# Editing a minibinder against a nuclear transport factor 2 family protein

A phenylalanine, set in a loop between a leucine and a lysine, is the most distinctive residue of this site, which also takes in a helical stretch and the C-terminal tail. The target was a nuclear transport factor 2 family protein from an Actinomycetes bacterium, and the binder was a 66-residue helical minibinder. All structures and binding effects described here were computed, not measured.

Target sequence: MRDNSSMLSDRFRTAVENGRIGQAGELFREDATFRSPVLFKPYQGREQVLKVLRAAERVLGLAGSFRYVHQLEDPVDRVAMLEFVTEVDGKQVEGIDKVTFDDEGRIRELKVMLRPASALQAVGARMAEEFPLVGLGLPN

Starting binder sequence: SKERKKELLLIAMEVAREKIEEEEKSGSSSSSAKTAKAILEILEDALNNDDDDDEDDIIFLLYLLL

Predicted complex (target, then binder):
């Protein structure tokens, strides 16, 4: 029987939906990684991850059009899949946030996947515009 | 290789500069020029980086410029 009141990913979901994930460093391990839907190399470390998330808050409309439509969590492997929809530059965007937690419930990895190709291009272009503004370049 | 990364960066930077020039002359789309300017800034920063693994990410930035 599933306990409907307690998922590790609930705090993550709330922070994203309220447009505050870029200030929610306490949810993340110091060595957390972020894997973007468009760049091959991950961003390493909590500070880099928070910078990416601040850019994403603006690009994906986290305080606006963005909505999670499904949330699944494997409590044994401590992995959540959160499906979202939003709109960027008039394009429909559908995506999955795959969130992996450690045994203390802190985020070790956030991986984002998107469809379709026009969404990847629109999000990619907008993220590229935001990266210099938050002090990010290509991942190292 | 570092030589291949540098060659790809210089190509992508030239494409970005040409895109900026085209969009500013036409006056039709300042948002396309804004994206190209941001990509150029990212590429210029990457030029000082010795990481050979950047090739795939540079190729994606080039794709955004179309």
């Amino acid at each position: 029987m599933r306990d409907n009141s307690s998922m590790l990913s609930d705090r993550f979901r709330t922070a994203v939906e309220n447009g505050r994930i870029g200030q929610a460093g306490e949810l993340f391990r110091e060595d957390a990684t972020f894997r973007s839907p468009v760049l091959f190399k991950p961003y390493q470390g909590r500070e880099q991850v928070l910078k990416v998330l601040r850019a994403a808050e603006r690009v994906l409309g986290l305080a606006g059009s963005f909505r999670y439509v499904h949330q699944l969590e494997d409590p044994v492997d401590r992995v959540a899949m959160l499906e979202f929809v939003t709109e960027v530059d008039g394009k429909q965007v559908e995506g999955i946030d795959k969130v992996t937690f450690d045994d203390e419930g802190r985020i070790r990895e956030l991986k984002v996947m998107l469809r379709p190709a026009s969404a990847l291009q629109a999000v990619g272009a907008r993220m590229a515009e935001e990266f210099p503004l938050v002090g990010l370049g290509l991942p190292n | 290789s570092k030589e291949r990364k540098k060659e790809l960066l210089l190509i992508a930077m030239e494409v970005a500069r040409e895109k900026i020039e085209e969009e500013e002359k036409s006056g039709s789309s300042s948002s396309s020029a804004k994206t190209a300017k941001a990509i150029l800034e990212i590429l210029e920063d990457a030029l000082n980086n010795d990481d050979d693994d950047d090739e795939d990410d540079i190729i994606f930035l080039l794709y955004l410029l179309l």

A script chose the edits, all in the binder. Each design was built on and compared with the current lead, the best design so far. At first this was the starting binder, which could not be placed reliably on the target.

## Design 1: glutamate 41 to aspartate, aspartate 57 to asparagine, leucine 61 to phenylalanine

These edits gave a poorer predicted binder and were dropped. They shortened an acid in helix 2, and removed a charge and added a ring in helix 3. Neither version had a dependable pose, so contacts could not explain the result.

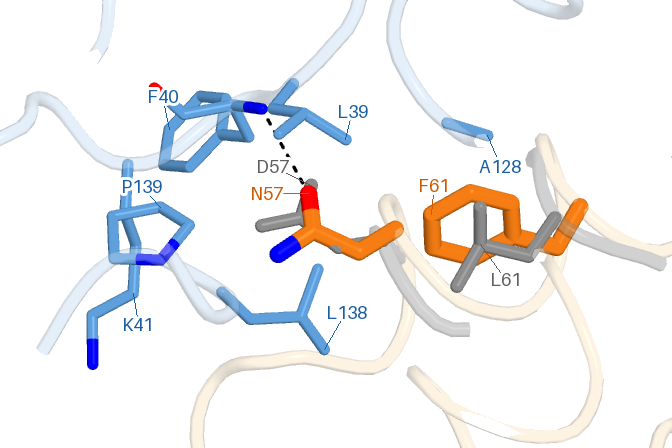
Binder aspartate 57 to asparagine and leucine 61 to phenylalanine, with old side chains gray, new ones orange and target residues, including Phe40, Lys41 and Leu138, blue. Throughout, dashed lines are the polar contacts of just the one model drawn; only those that persist from model to model count as bonds in the text.

## Design 2: alanine 38 to leucine

This edit was predicted to be harmful and was discarded. It put a larger hydrophobic side chain on helix 2, but the binder's placement remained too uncertain to blame a particular clash.

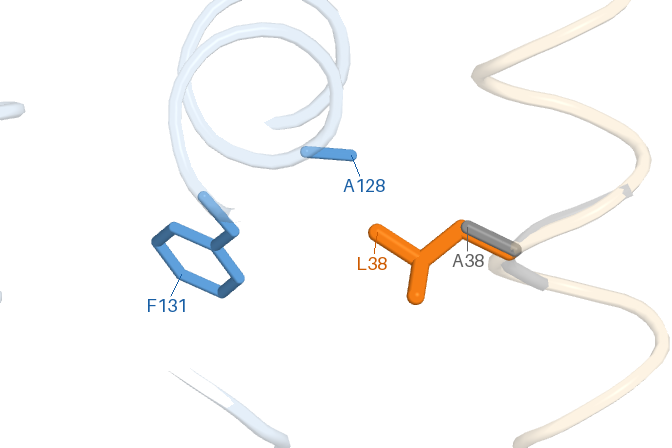
Binder alanine 38 to leucine near target Ala128 and Phe131, with the old binder superimposed on the new pose.

## Design 3: isoleucine 42 to valine, asparagine 49 to arginine, leucine 64 to alanine

The result was a poorer predicted binder, and the starting sequence remained the current lead. Two hydrophobic side chains shrank and helix 2 gained a positive charge. There were still no trustworthy contacts to interpret.

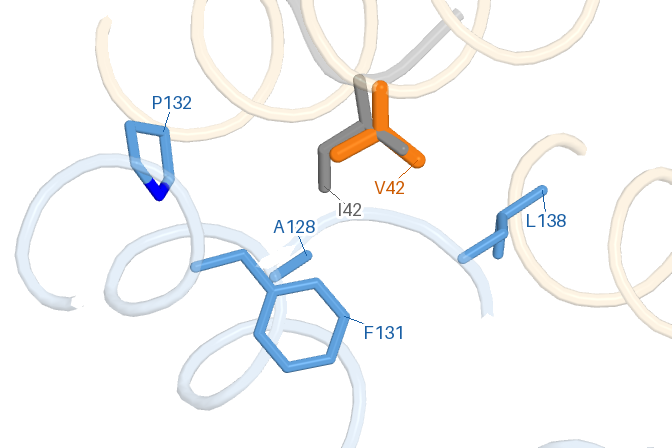
Binder isoleucine 42 to valine with target Ala128, Phe131, Pro132 and Leu138.

## Design 4: alanine 38 to glycine, asparagine 49 to proline, aspartate 51 to lysine

Together these edits were predicted to be harmless, but they brought no gain and were not kept. Glycine and proline, both placed in helix 2, generally weaken helices, while the lysine reversed a loop charge. The binding pose stayed unresolved.

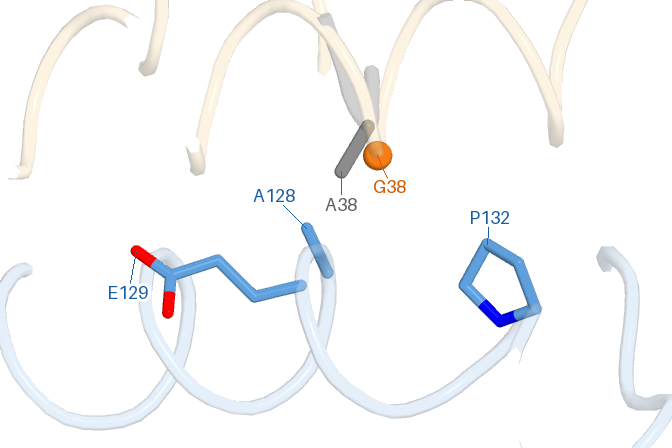
Binder alanine 38 to glycine with target Ala128, Glu129 and Pro132.

## Design 5: valine 15 to glutamine, aspartate 51 to lysine, aspartate 52 to asparagine

The modelled interface improved, and this design became the current lead. The binder now had a credible pose, in which its loop residue Lys51 grazed target Leu138 and Asn140, and its Asn52 brushed target Lys41. Binder Gln15, in helix 1, made no lasting contact.

Removing two negative charges from a very acidic loop may have eased repulsion within it, though no edit could be credited individually.

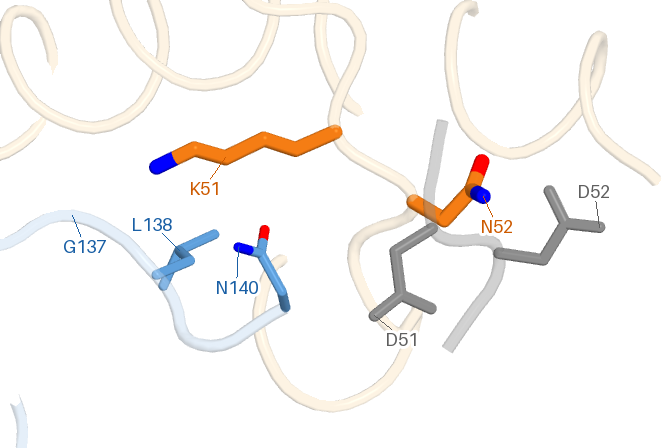
Binder aspartate 51 to lysine and aspartate 52 to asparagine near target Gly137, Leu138 and Asn140, with the old binder superimposed on the new pose.

## Design 6: leucine 66 to glutamine

This edit was predicted to be helpful and was carried forward. The binder's last residue did not consistently touch the target before or after, so contacts did not explain the gain. A polar amide may simply suit a chain end better than leucine does.

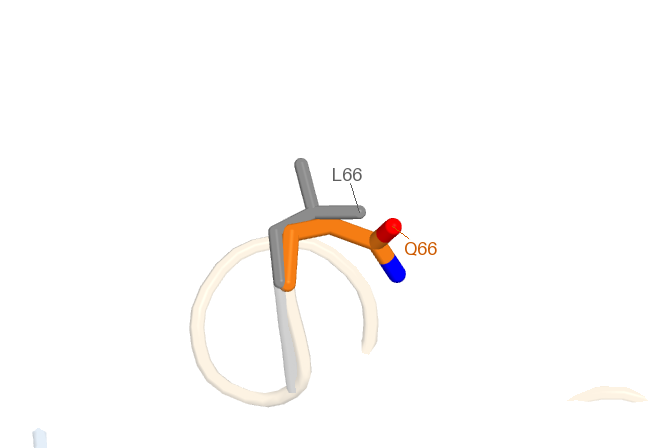
Binder leucine 66 to glutamine, with no target residue near enough to be drawn.

## Design 7: lysine 34 to arginine

Predicted binding was essentially unchanged, so the current lead kept its lysine. In helix 2, binder Lys34 had rested against target Glu129. Arginine preserved that contact and added a salt bridge, as its guanidinium group readily does with a carboxylate, but the extra interaction brought no evident advantage.

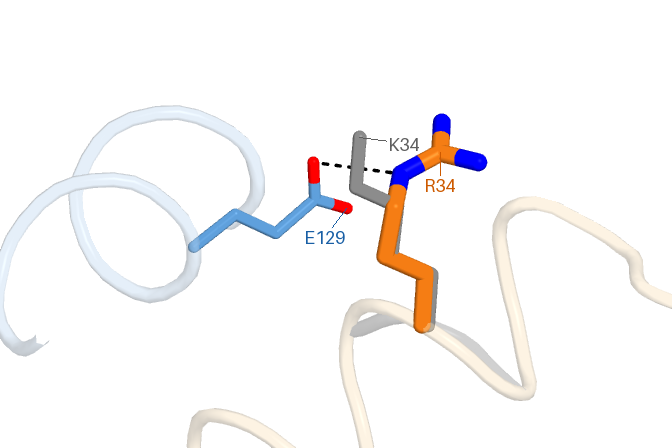
Binder lysine 34 to arginine beside target Glu129.

## Design 8: lysine 34 to glycine, alanine 46 to aspartate, leucine 61 to glycine

The modelled interface deteriorated sharply, and the edits were rejected. In the current lead, binder Lys34 lay against target Glu129, while binder Leu61 and, more faintly, Ala46 touched target Leu138. Afterwards the binder could no longer be placed reliably.

The glycines removed packing side chains and may have loosened helices 2 and 3, while the aspartate put a charge near a hydrophobic partner. Any of these could have contributed.

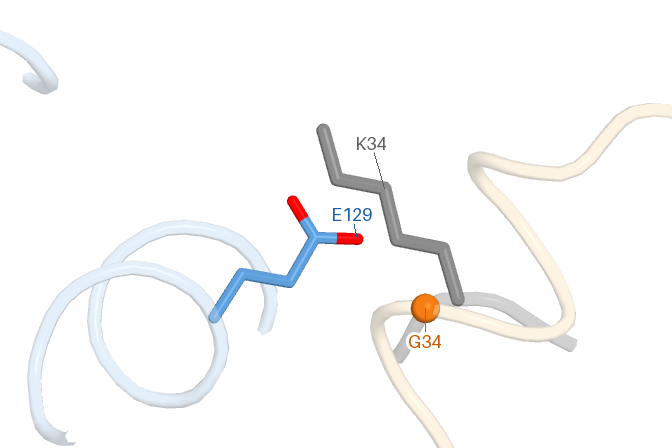
Binder lysine 34 to glycine beside target Glu129.

## Design 9: aspartate 54 to asparagine, aspartate 56 to tryptophan, leucine 61 to glutamate

This was a far poorer predicted binder, with no dependable pose, and it was set aside. Binder Asp54 in the loop had contacted target Phe40 and Lys41, and binder Asp56 in helix 3 had only skimmed that phenylalanine.

Replacing binder Leu61 with an acid plausibly spoiled its hydrophobic contact with target Leu138, although the bulky tryptophan and the loop edit could not be excluded as causes.

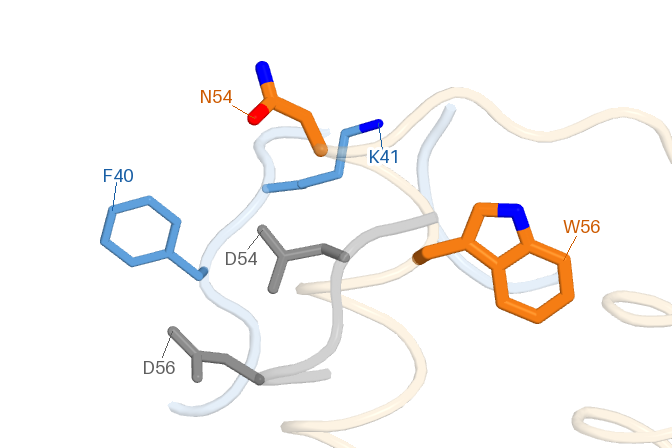
Binder aspartate 54 to asparagine and aspartate 56 to tryptophan near target Phe40 and Lys41, with the variant superimposed on the earlier pose.

## Design 10: isoleucine 42 to alanine, aspartate 57 to glutamine, leucine 61 to tyrosine

The combination was predicted to be very harmful and was dropped. Binder Ile42 had nestled against target Ala128, Phe131 and Leu138, the last also contacted by binder Leu61. Binder Asp57 had leaned on target Leu39 and hydrogen-bonded to the backbone of target Phe40 and Lys41.

No reliable pose survived the edits. Alanine may have left a gap, tyrosine may have fitted poorly, or the longer, neutral glutamine may have missed the backbone bonds.

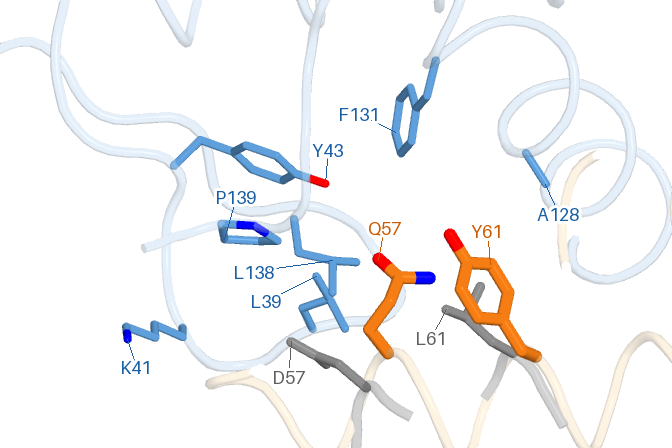
Binder aspartate 57 to glutamine and leucine 61 to tyrosine, with target residues including Leu39, Lys41, Phe131 and Leu138.

## Design 11: asparagine 52 to aspartate, tyrosine 63 to leucine, leucine 64 to isoleucine

The modelled interface deteriorated, leaving the current lead in place. Binder Asn52 had contacted target Leu138 and Pro139, hydrogen-bonding to the proline's backbone. The aspartate instead made a backbone hydrogen bond to target Lys41, which lost its salt bridge with binder Asp53.

In helix 3, binder Leu63 scarcely reached target Gln121, where the tyrosine had rested. Binder Ile64 kept the contacts with target Gly124 and Ala125 but lost Gln121. Thinner coverage of the target helix or the restored loop charge could have been responsible.

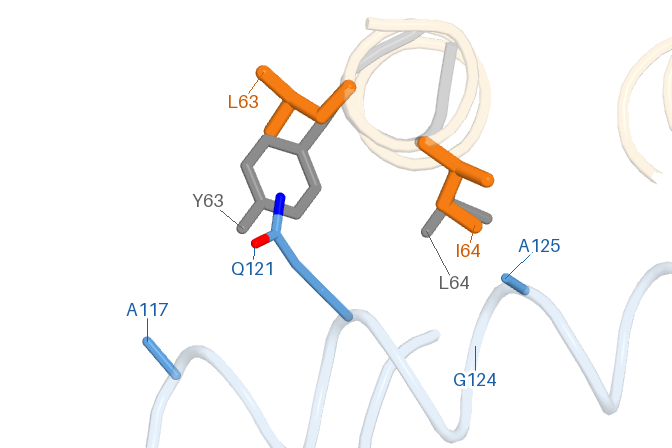
Binder tyrosine 63 to leucine and leucine 64 to isoleucine with target Ala117, Gln121, Gly124 and Ala125.

## Design 12: aspartate 54 to tyrosine

This single edit produced a better predicted binder, which became the current lead. Both the old and the new loop residue lay against target Phe40 and Lys41. The partners being the same, the aromatic ring probably offered a better surface for the phenylalanine and the lysine's hydrocarbon stem. The edit also removed another acid from the loop.

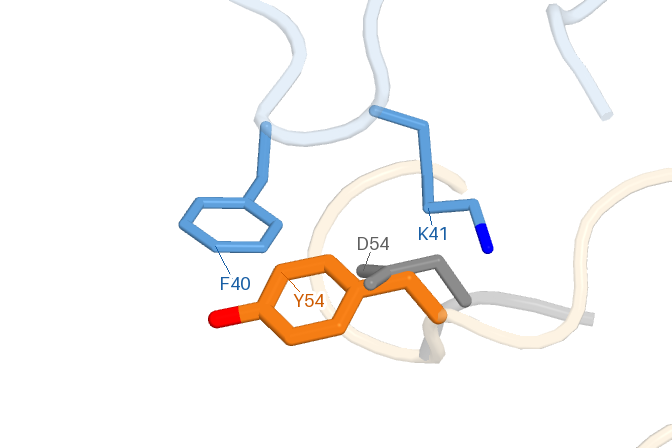
Binder aspartate 54 to tyrosine with target Phe40 and Lys41.

## Design 13: lysine 34 to arginine, alanine 38 to glycine, aspartate 56 to glutamine

These edits were predicted to be harmful and were not retained. Binder Arg34 again added a salt bridge to target Glu129, and binder Gln56 reached target Phe40, whereas the aspartate had lacked a consistent partner. Binder Ala38 had sat against target Glu129, but glycine only grazed target Ala128, Glu129 and Pro132.

Elsewhere, binder Thr35 moved its hydrogen bond from target Glu129 to the backbone of target Ala125. Binder Lys51 engaged target Leu138, while binder Asn52 lost that contact and its bond to target Pro139. Arginine alone had been neutral, which pointed tentatively to the other two edits.

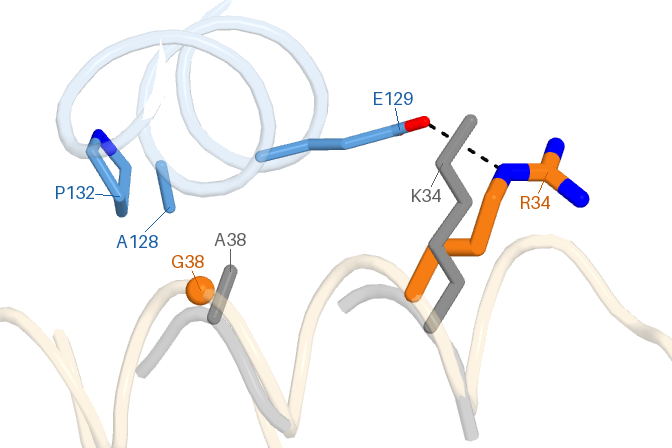
Binder alanine 38 to glycine and lysine 34 to arginine with target Ala128, Glu129 and Pro132.

## Design 14: lysine 34 to arginine, glutamate 41 to isoleucine, aspartate 53 to valine

The modelled interface improved, and all three edits entered the current lead. Binder Arg34 added its salt bridge to target Glu129, and binder Ile41 met target Pro132, as the glutamate had. In the loop, binder position 53 traded a salt bridge with target Lys41 for contact with target Leu138.

Binder Lys51 gained a hydrogen bond to the backbone of target Leu138 and contact with target Asn140. Binder Asn52 exchanged its contact with target Leu138 and its bond to Pro139 for a backbone hydrogen bond to target Lys41. Giving a proline and a leucine nonpolar partners in place of acids was a plausible source of the gain, but neither edit was tested alone.

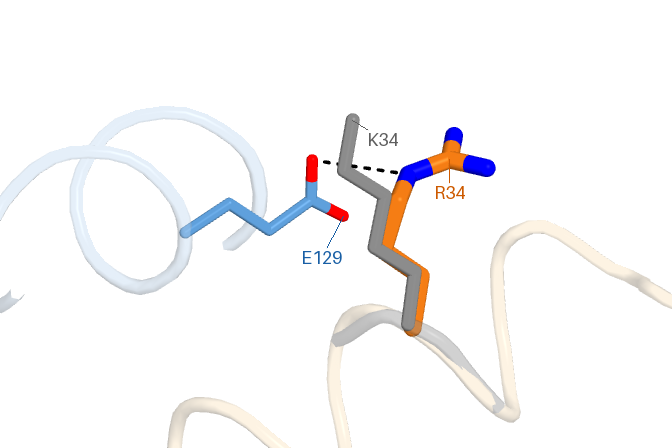
Binder lysine 34 to arginine beside target Glu129.

## Design 15: isoleucine 42 to methionine, aspartate 57 to valine, tyrosine 63 to asparagine

A far poorer predicted binder resulted, its pose uncertain, and the edits were discarded. Binder Ile42 had fitted against target Ala128, Pro132 and Leu138, and binder Tyr63 against target Gln121. Flexible methionine and small asparagine may have filled those places less well.

Valine's side chain also could not reproduce the hydrogen bonds from binder Asp57 to the backbone of target Phe40 and Lys41. As in design 10, positions 42 and 57 changed together, so their effects could not be separated.

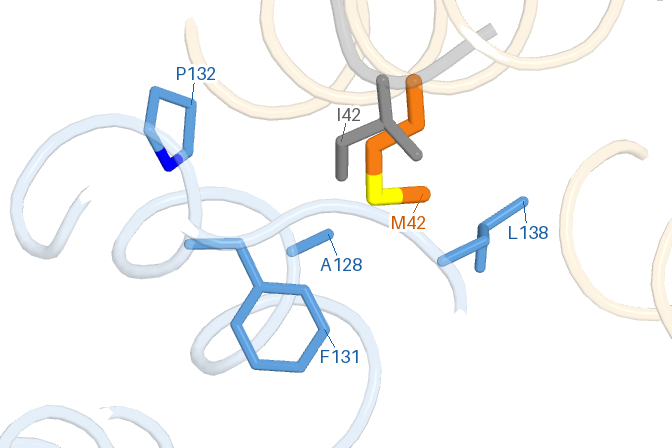
Binder isoleucine 42 to methionine with target Ala128, Phe131, Pro132 and Leu138.

## Design 16: lysine 6 to arginine, serine 29 to glycine, alanine 38 to glycine

This set was predicted to be harmless but no better, and the current lead stood. Binder positions 6, in helix 1, and 29, in a loop, had no persistent target contact in either form. Binder Gly38 gave up alanine's contact with target Glu129 and lightly touched target Ala128 and Pro132.

Binder Thr35 again switched its hydrogen bond from target Glu129 to the Ala125 backbone, and binder Ile39 gained contact with target Ala128. These adjustments may have offset the missing methyl group.

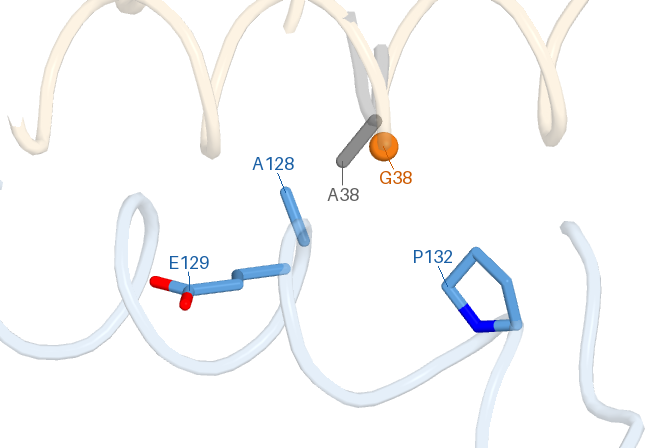
Binder alanine 38 to glycine with target Ala128, Glu129 and Pro132.

## The final design and what the target favors

Design 14 was the best overall, a far better predicted binder than the start, with a confidently modelled interface. It combined the edits of designs 5, 6, 12 and 14.

Final binder sequence: SKERKKELLLIAMEQAREKIEEEEKSGSSSSSARTAKAILIILEDALNNDKNVYEDDIIFLLYLLQ

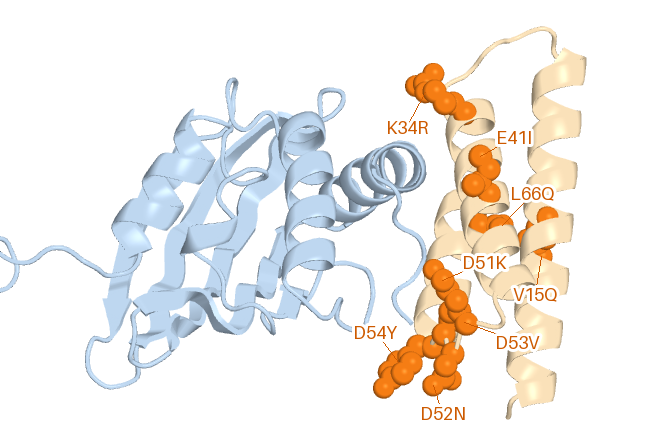
The final complex, with the target pale blue, the binder pale orange and side chains that differ from the start shown as orange spheres.

The predictions favored nonpolar cover for target Ala128, Pro132 and Leu138, supplied by binder Ile41, Ile42, Val53 and Leu61. At target Phe40 and Lys41, they favored an aromatic residue at binder position 54, alongside the short, backbone-bonding Asp57. Binder Lys51 and Asn52 added hydrogen bonds involving backbone atoms, from a loop much less acidic than at the start.

Along the target helix, the favored design set large hydrophobic or aromatic residues, binder Phe60, Tyr63 and Leu64, across target Gln121, Gly124 and Ala125. It met target Glu129 with a positive residue at binder position 34, the hydrogen-bonding Thr35 and a small residue at 38.

The predictions disfavored every combination that replaced binder Ile42, Asp57 or Leu61, though none was edited alone. They also argued against sets that put acids near target Leu138 or thinned the cover of target Gln121, and they gave no clear reward for an added salt bridge to target Glu129 by itself.